Target, the bacterial growth inhibitor PemK: MGRLSGTIHPTLYGGDRRLDGQLKRGSVVTVAALGDYGKLRPAVVVQSDFFREHPSITLCLITSDLRDTPRFRLTVHPSPENGLQRPSQIMVDKIMTVSRDKMRDVIGRLDDKTMVEVNRTLALWVVLVNLLLPHC

Starting binder, a nanobody numbered sequentially along its chain: QVQLQESGGGLVQPGGSLRLSCAASGDISSIVTAGWYRQSPGKQRELVATILRSGETYHVYSVKGRFTISRENAKNAWYLQMNSLKPEDTGVYYCHAILRTWTRSWGQGTQVTVSS

Predicted complex (target, then binder):
Amino acid sequence: MGRLSGTIHPTLYGGDRRLDGQLKRGSVVTVAALGDYGKLRPAVVVQSDFFREHPSITLCLITSDLRDTPRFRLTVHPSPENGLQRPSQIMVDKIMTVSRDKMRDVIGRLDDKTMVEVNRTLALWVVLVNLLLPHC
Amino acid sequence: QVQLQESGGGLVQPGGSLRLSCAASGDISSIVTAGWYRQSPGKQRELVATILRSGETYHVYSVKGRFTISRENAKNAWYLQMNSLKPEDTGVYYCHAILRTWTRSWGQGTQVTVSS
Repeated sequence: MGRLSGTIHPTLYGGDRRLDGQLKRGSVVTVAALGDYGKLRPAVVVQSDFFREHPSITLCLITSDLRDTPRFRLTVHPSPENGLQRPSQIMVDKIMTVSRDKMRDVIGRLDDKTMVEVNRTLALWVVLVNLLLPHC
Repeated sequence: QVQLQESGGGLVQPGGSLRLSCAASGDISSIVTAGWYRQSPGKQRELVATILRSGETYHVYSVKGRFTISRENAKNAWYLQMNSLKPEDTGVYYCHAILRTWTRSWGQGTQVTVSS
């Protein structure tokens, strides 16, 4: 009698136009700046899979313009699995929510170790865990 | 620069099958992902399926179990096997590649029409 507890019915958020069920938190995707005509930007999905039927998707941008800002950027090296072509950084401070129509392509996925670091950095960025020193 | 050319479109009855082919030429090594998009009447182009450099595939939910993307590296080609076609699959199908410069390359499009 145990139904799929915690599973959202596929049609709750606007029918069957959602991406492949293999799209998950940690997928590396491209985002179009101006429909399909503009420059694509790589990004990692950070939205909980619980909300996979939602018409919007929340992601962090990825850049190959490397900077020494380790508090909110995570360095990722290219691999066949993640689809990146050069050393890159996940910019946790560039978290954004877009319509799923703006997310066009899946190019890979990040490994679990990297996603643990993303989770921790996001928790700091949005103050879900108070790891900052208190002001006296 | 990458050039893409589709073939295999046509008219088919509901429940029928088609196989689309995409031939790539030019700077093949610059291709990061290969895939297929479609444009239904009155809609924007939408992703149908993609195949990654690792060989992993992704299909949108509406075609999962019916369509299969595959790649033949020796021919610089990829394919979309479309089974159990429905009228809502009607549209122009484009082969598509993401290049390492984070730009797209598109084919010219091939019409697929599913009607009785």

The site combined nonpolar side chains, including target L40, V106 and I107, with charged ones such as D36, R104 and D105. The binder's CDR3 loop laid W102 against target T30, L40, P42 and I107, while its CDR2 loop reached target D20, Q22 and R109. Every structure and binding outcome here came from computation, not experiment. Each variant was built on, and compared with, the best design up to that point, called the reference.

## Variant 1: R104H

Binder R104, in CDR3, formed salt bridges with target D36 and D105 and packed against L40 and the target's own, like-charged R104. Relative to the reference, R104H was predicted to bind far worse. No reliable pose emerged, and the swap was dropped. Histidine is shorter and mostly neutral, so losing the salt bridges may have unsettled this particular arrangement.

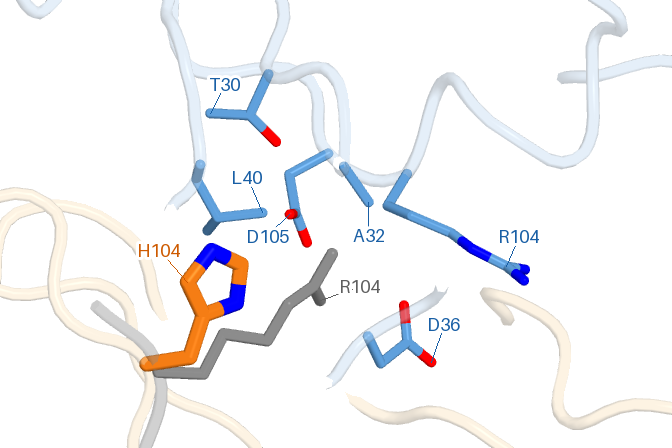
R104H overlaid on the reference pose near target D36, L40, R104 and D105, with the old side chain gray, the new one orange and target residues blue. Here and below, any dashes link polar atoms that lie close in one sampled model; the discussion ignores those that don't recur across predictions.

## Variant 2: E56D and R104G

These swaps shortened binder E56, which paired with target R109 from CDR2, and removed the side chain of binder R104, the partner of target D36 and D105. For predicted binding, the pair was very harmful and was discarded. The complex could not be modelled with confidence. Both swaps put salt bridges at risk, so neither could be blamed alone.

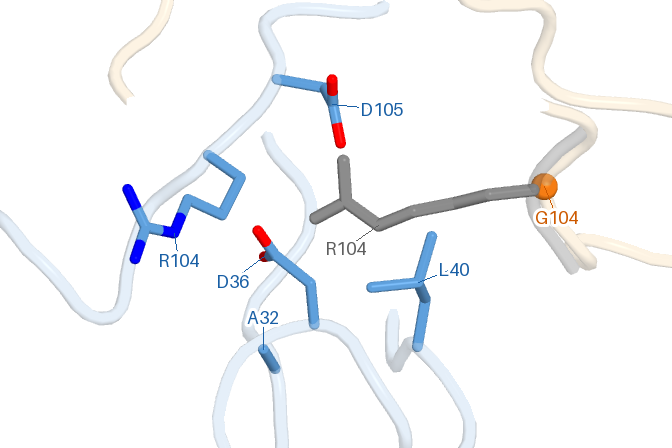
R104G overlaid on the reference pose near target D36, L40, R104 and D105.

## Variant 3: T50N

Binder T50, in CDR2, only grazed target V106. Introducing T50N raised the predicted affinity, and this variant became the reference. N50 packed against target D105 and hydrogen-bonded to both that residue and the backbone of V106. Binder Y37 also gained packing on D105. Asparagine's amide extends farther than threonine's hydroxyl, which probably brought these polar partners within reach.

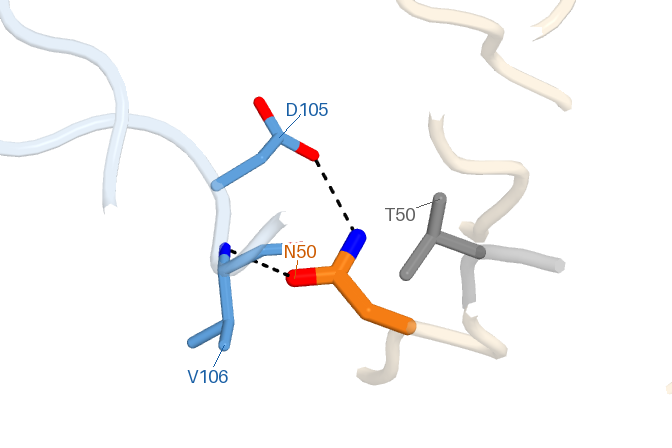
T50N beside target D105 and V106.

## Variant 4: L52R

Binder L52, in CDR2, rested on target V106 and I107. For the L52R variant, the modelled interface was far weaker, with no dependable pose, and leucine stayed. A long, charged side chain was probably a poor match for this nonpolar patch, particularly with target R109 nearby.

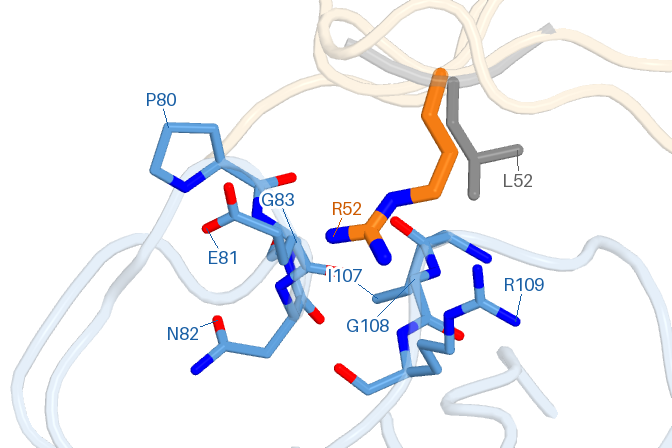
L52R overlaid on the reference pose near target I107, G108 and R109.

## Variant 5: N50K

Binder N50, which hydrogen-bonded to target D105 and the V106 backbone, was swapped for lysine. The predicted verdict on binding was much worse, and the swap was rejected. The binder could not be placed with any certainty. Although lysine might in principle pair with D105, it was probably too long for the space that asparagine occupied.

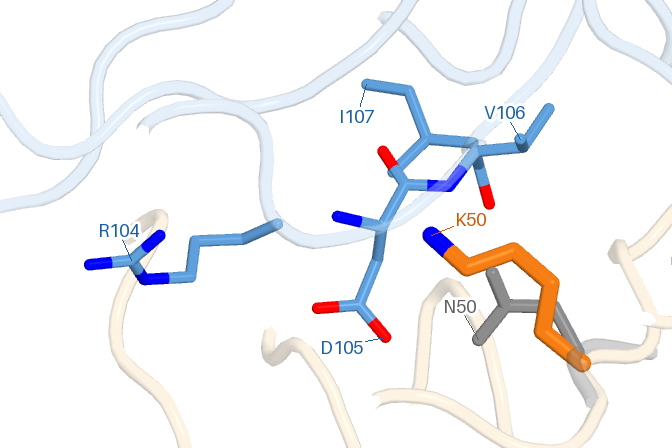
N50K overlaid on the reference pose near target R104, D105 and V106.

## Variant 6: L52V

Valine replaced binder L52, which lay against target V106 and I107. Relative to the reference, L52V was predicted to bind better, and it was carried forward with T50N. V52 packed only on I107. Elsewhere, binder V60 gained contact with target R17 and binder W102 with target L84, while N50 lost its hydrogen bond and packing with D105. The smaller nonpolar side chain may have let the binder settle more comfortably, though this mixed exchange of contacts did not clearly explain the gain.

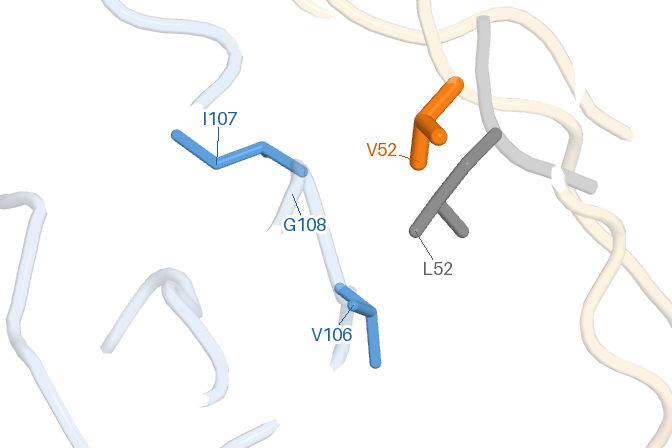
L52V beside target V106, I107 and G108.

## Variant 7: R104E

This swap reversed the charge of binder R104, which now packed on target L40 and formed a salt bridge with D105. For predicted binding, R104E was very harmful, and the reference stood. The binder adopted a different pose, in which E104 made no lasting contact with the target. In this sequence background, trading attraction to D105 for repulsion may have dislodged it.

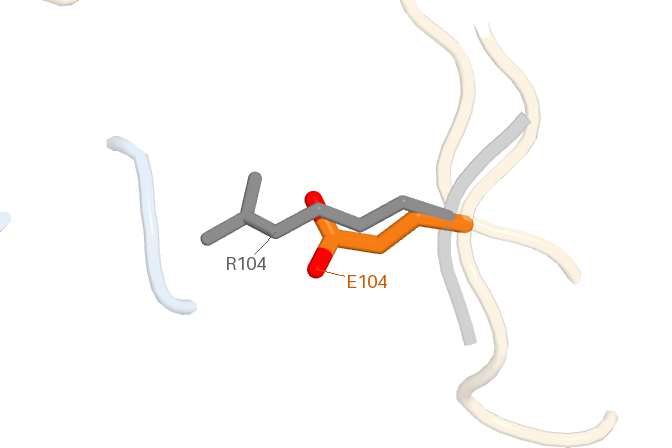
R104E, with the earlier binder overlaid on the new pose and no target residue near enough to draw.

## Variant 8: T103R

Binder T103, in CDR3, had no consistent contact with the target. Introducing T103R lowered the predicted affinity, so threonine was retained. R103 merely brushed target Y37, G38 and K39. Binder W102 gained packing on K39, while binder V60 lost target R17. The arginine may have placed positive charge near K39 without finding a partner to compensate.

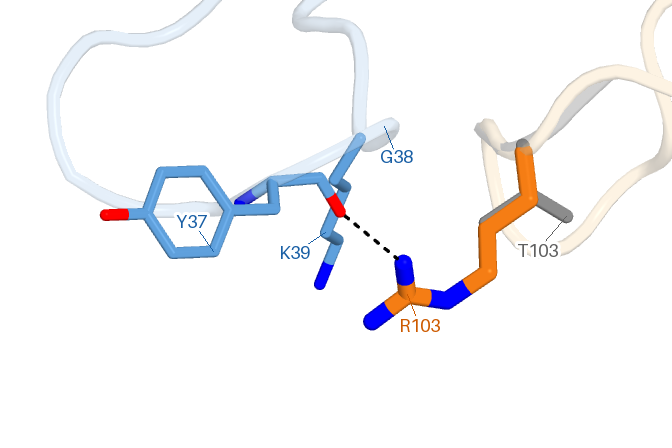
T103R beside target Y37, G38 and K39.

## Variant 9: Y58L and R100Y

Binder Y58, in CDR2, packed on target Q22 and V106, and binder R100, in CDR3, packed on target Q85. For the variant carrying Y58L and R100Y, the modelled interface was weaker, and neither swap was kept. L58 preserved the old contacts and added target L19, and Y100 still lay against Q85. However, binder N50 lost its hydrogen bond to the V106 backbone. That loss may have outweighed the extra packing, but it could not be traced to either swap.

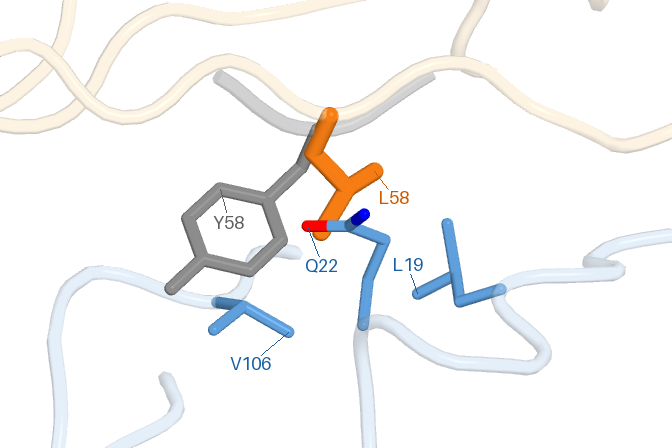
Y58L beside target L19, Q22 and V106.

## Variant 10: R100E and R104E

Two CDR3 arginines became glutamates: binder R100, which touched target Q85, and binder R104, which touched target L40 and paired with D105. The predicted verdict on binding was an improvement, and both swaps entered the reference.

The pose shifted. Binder E104 kept L40 and now packed and formed a salt bridge with target R104, while E100 kept Q85 and added a backbone hydrogen bond to it. Binder T33 gained a hydrogen bond and packing with target D105, and binder Y37 packed on target R104. Binder V32 lost its packing on Q85 and I107, and Y58 left Q22.

R104E alone had fared badly in the same background, so its effect depended on R100E. Together they may have favored a position in which E104 could reach the target's arginine. R100E was never tried alone, leaving its separate contribution unknown.

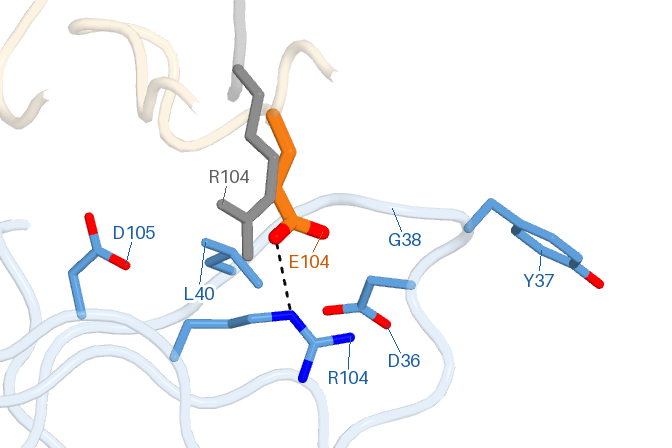
R104E beside target D36, L40, R104 and D105.

## Variant 11: E56D

Binder E56 now only skimmed target L19 and G21. Relative to the reference, E56D was predicted to bind about the same, and it was not adopted. D56 lightly touched target R18. With the earlier salt bridge to R109 already gone, shortening this side chain probably had little to disturb.

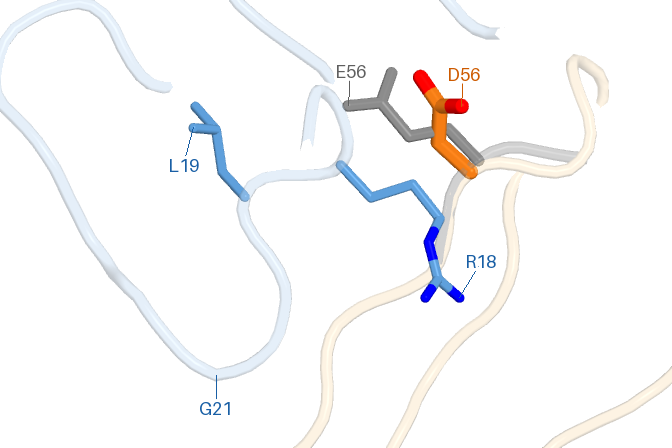
E56D near target R18, L19 and G21.

## Variant 12: I98E and E104L

Binder I98, in CDR3, packed on target T30, L40 and D105, while binder E104 touched L40 and paired with target R104. For predicted binding, I98E with E104L was very harmful and was set aside. No trustworthy pose was found. One swap put an acid beside L40 and the acidic D105, and the other removed a salt bridge. Either or both could have been responsible.

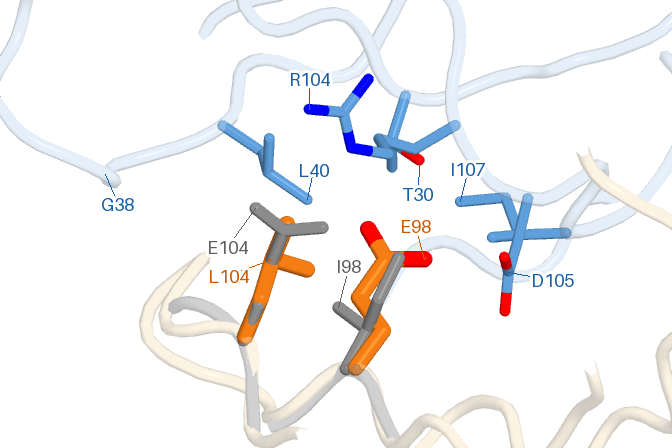
I98E and E104L overlaid on the reference pose near target T30, L40, R104 and D105.

## Variant 13: V32I

Binder V32, in CDR1, made only glancing contact with target Q85. Introducing V32I left the predicted affinity essentially unchanged, and valine remained. I32 touched Q85 just as lightly, suggesting that an extra carbon at this edge of the interface found nothing useful to fill.

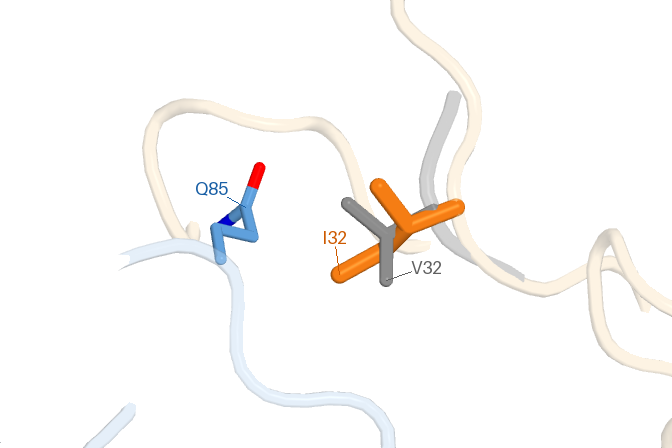
V32I near target Q85.

## Variant 14: T57G and Y58E

In CDR2, binder T57 hydrogen-bonded to target D20 and, backbone to backbone, to G21. Binder Y58 made a backbone hydrogen bond to D20 and packed on G21 and V106. For the variant carrying T57G and Y58E, the modelled interface was weaker, so both swaps were dropped.

The pose moved, and neither new residue held on to the target. Binder T33 lost target I107, and N50 lost its D105 packing and its bond to the V106 backbone, although N50 regained a hydrogen bond to D105 and V32 returned to Q85. A flexible glycine and an acid near D20 may together have loosened this stretch of CDR2.

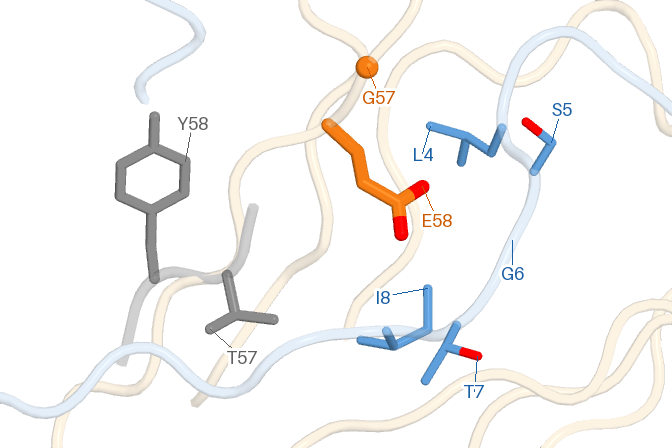
T57G and Y58E, with the earlier binder overlaid on the new pose near target L4, S5, G6, T7 and I8.

## Variant 15: N50R

Arginine replaced binder N50, which packed on target D105 and hydrogen-bonded to the V106 backbone. The predicted verdict on binding was much worse, and asparagine stayed. As with lysine, no credible pose emerged, supporting the inference that this position lacked room for a long, positive side chain despite the neighboring acid.

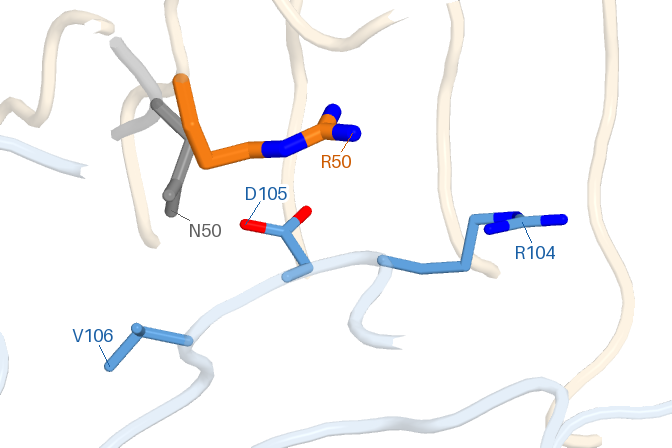
N50R overlaid on the reference pose near target R104, D105 and V106.

## Variant 16: V32I and E56D

This variant combined swaps at binder V32, which grazed target Q85, and E56, which grazed target L19 and G21. Relative to the reference, the pair was predicted to bind about equally well and was not kept. I32 still brushed Q85, and D56 brushed target R17 and R18. Both positions seemed too peripheral for such modest changes to matter.

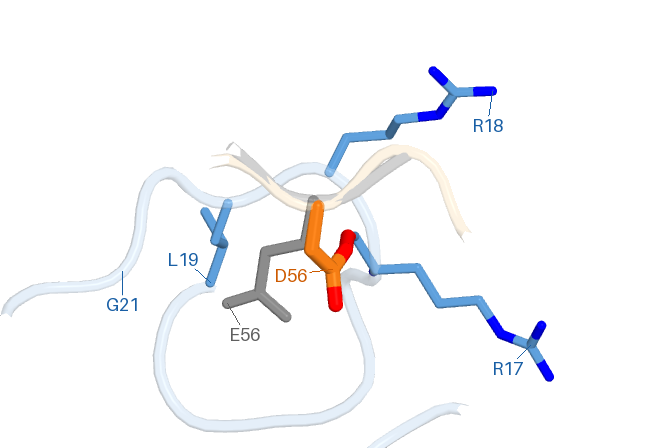
E56D near target R17, R18, L19 and G21.

## The final design

The best design was variant 10, carrying T50N, L52V, R100E and R104E. Its interface was modelled with confidence, and it was predicted to bind far better than the starting nanobody.

Final sequence: QVQLQESGGGLVQPGGSLRLSCAASGDISSIVTAGWYRQSPGKQRELVANIVRSGETYHVYSVKGRFTISRENAKNAWYLQMNSLKPEDTGVYYCHAILETWTESWGQGTQVTVSS

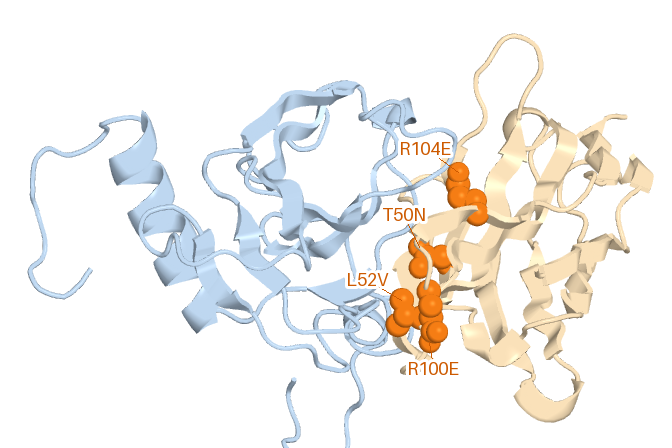
The final complex, with the target pale blue, the binder pale orange and side chains that differ from the start shown as orange spheres.

## What the target wanted

The predictions favored a nonpolar core ringed by polar contacts. Binder W102 covered target T30, K39, L40, P42 and I107 and bonded to the L40 backbone, with I98 alongside and a compact, nonpolar V52 on I107. Target D105 accepted hydrogen bonds from binder T33, Y37 and H96, while the short amide of N50 reached the V106 backbone. Binder T57, Y58 and H59 held the target loop at D20 and G21, and binder Q44 bonded to target D101. Several of these residues, including W102, were never swapped, so their roles rested on modelled contacts alone.

Glutamate at binder position 104 was favored as a partner for target R104, but only in company with E100. Conservative swaps at binder positions 32 and 56 made little difference in the final pose. The predictions argued against lysine or arginine at 50, arginine at 52 or 103, changing R104 on its own, and the paired swaps that replaced I98 or Y58.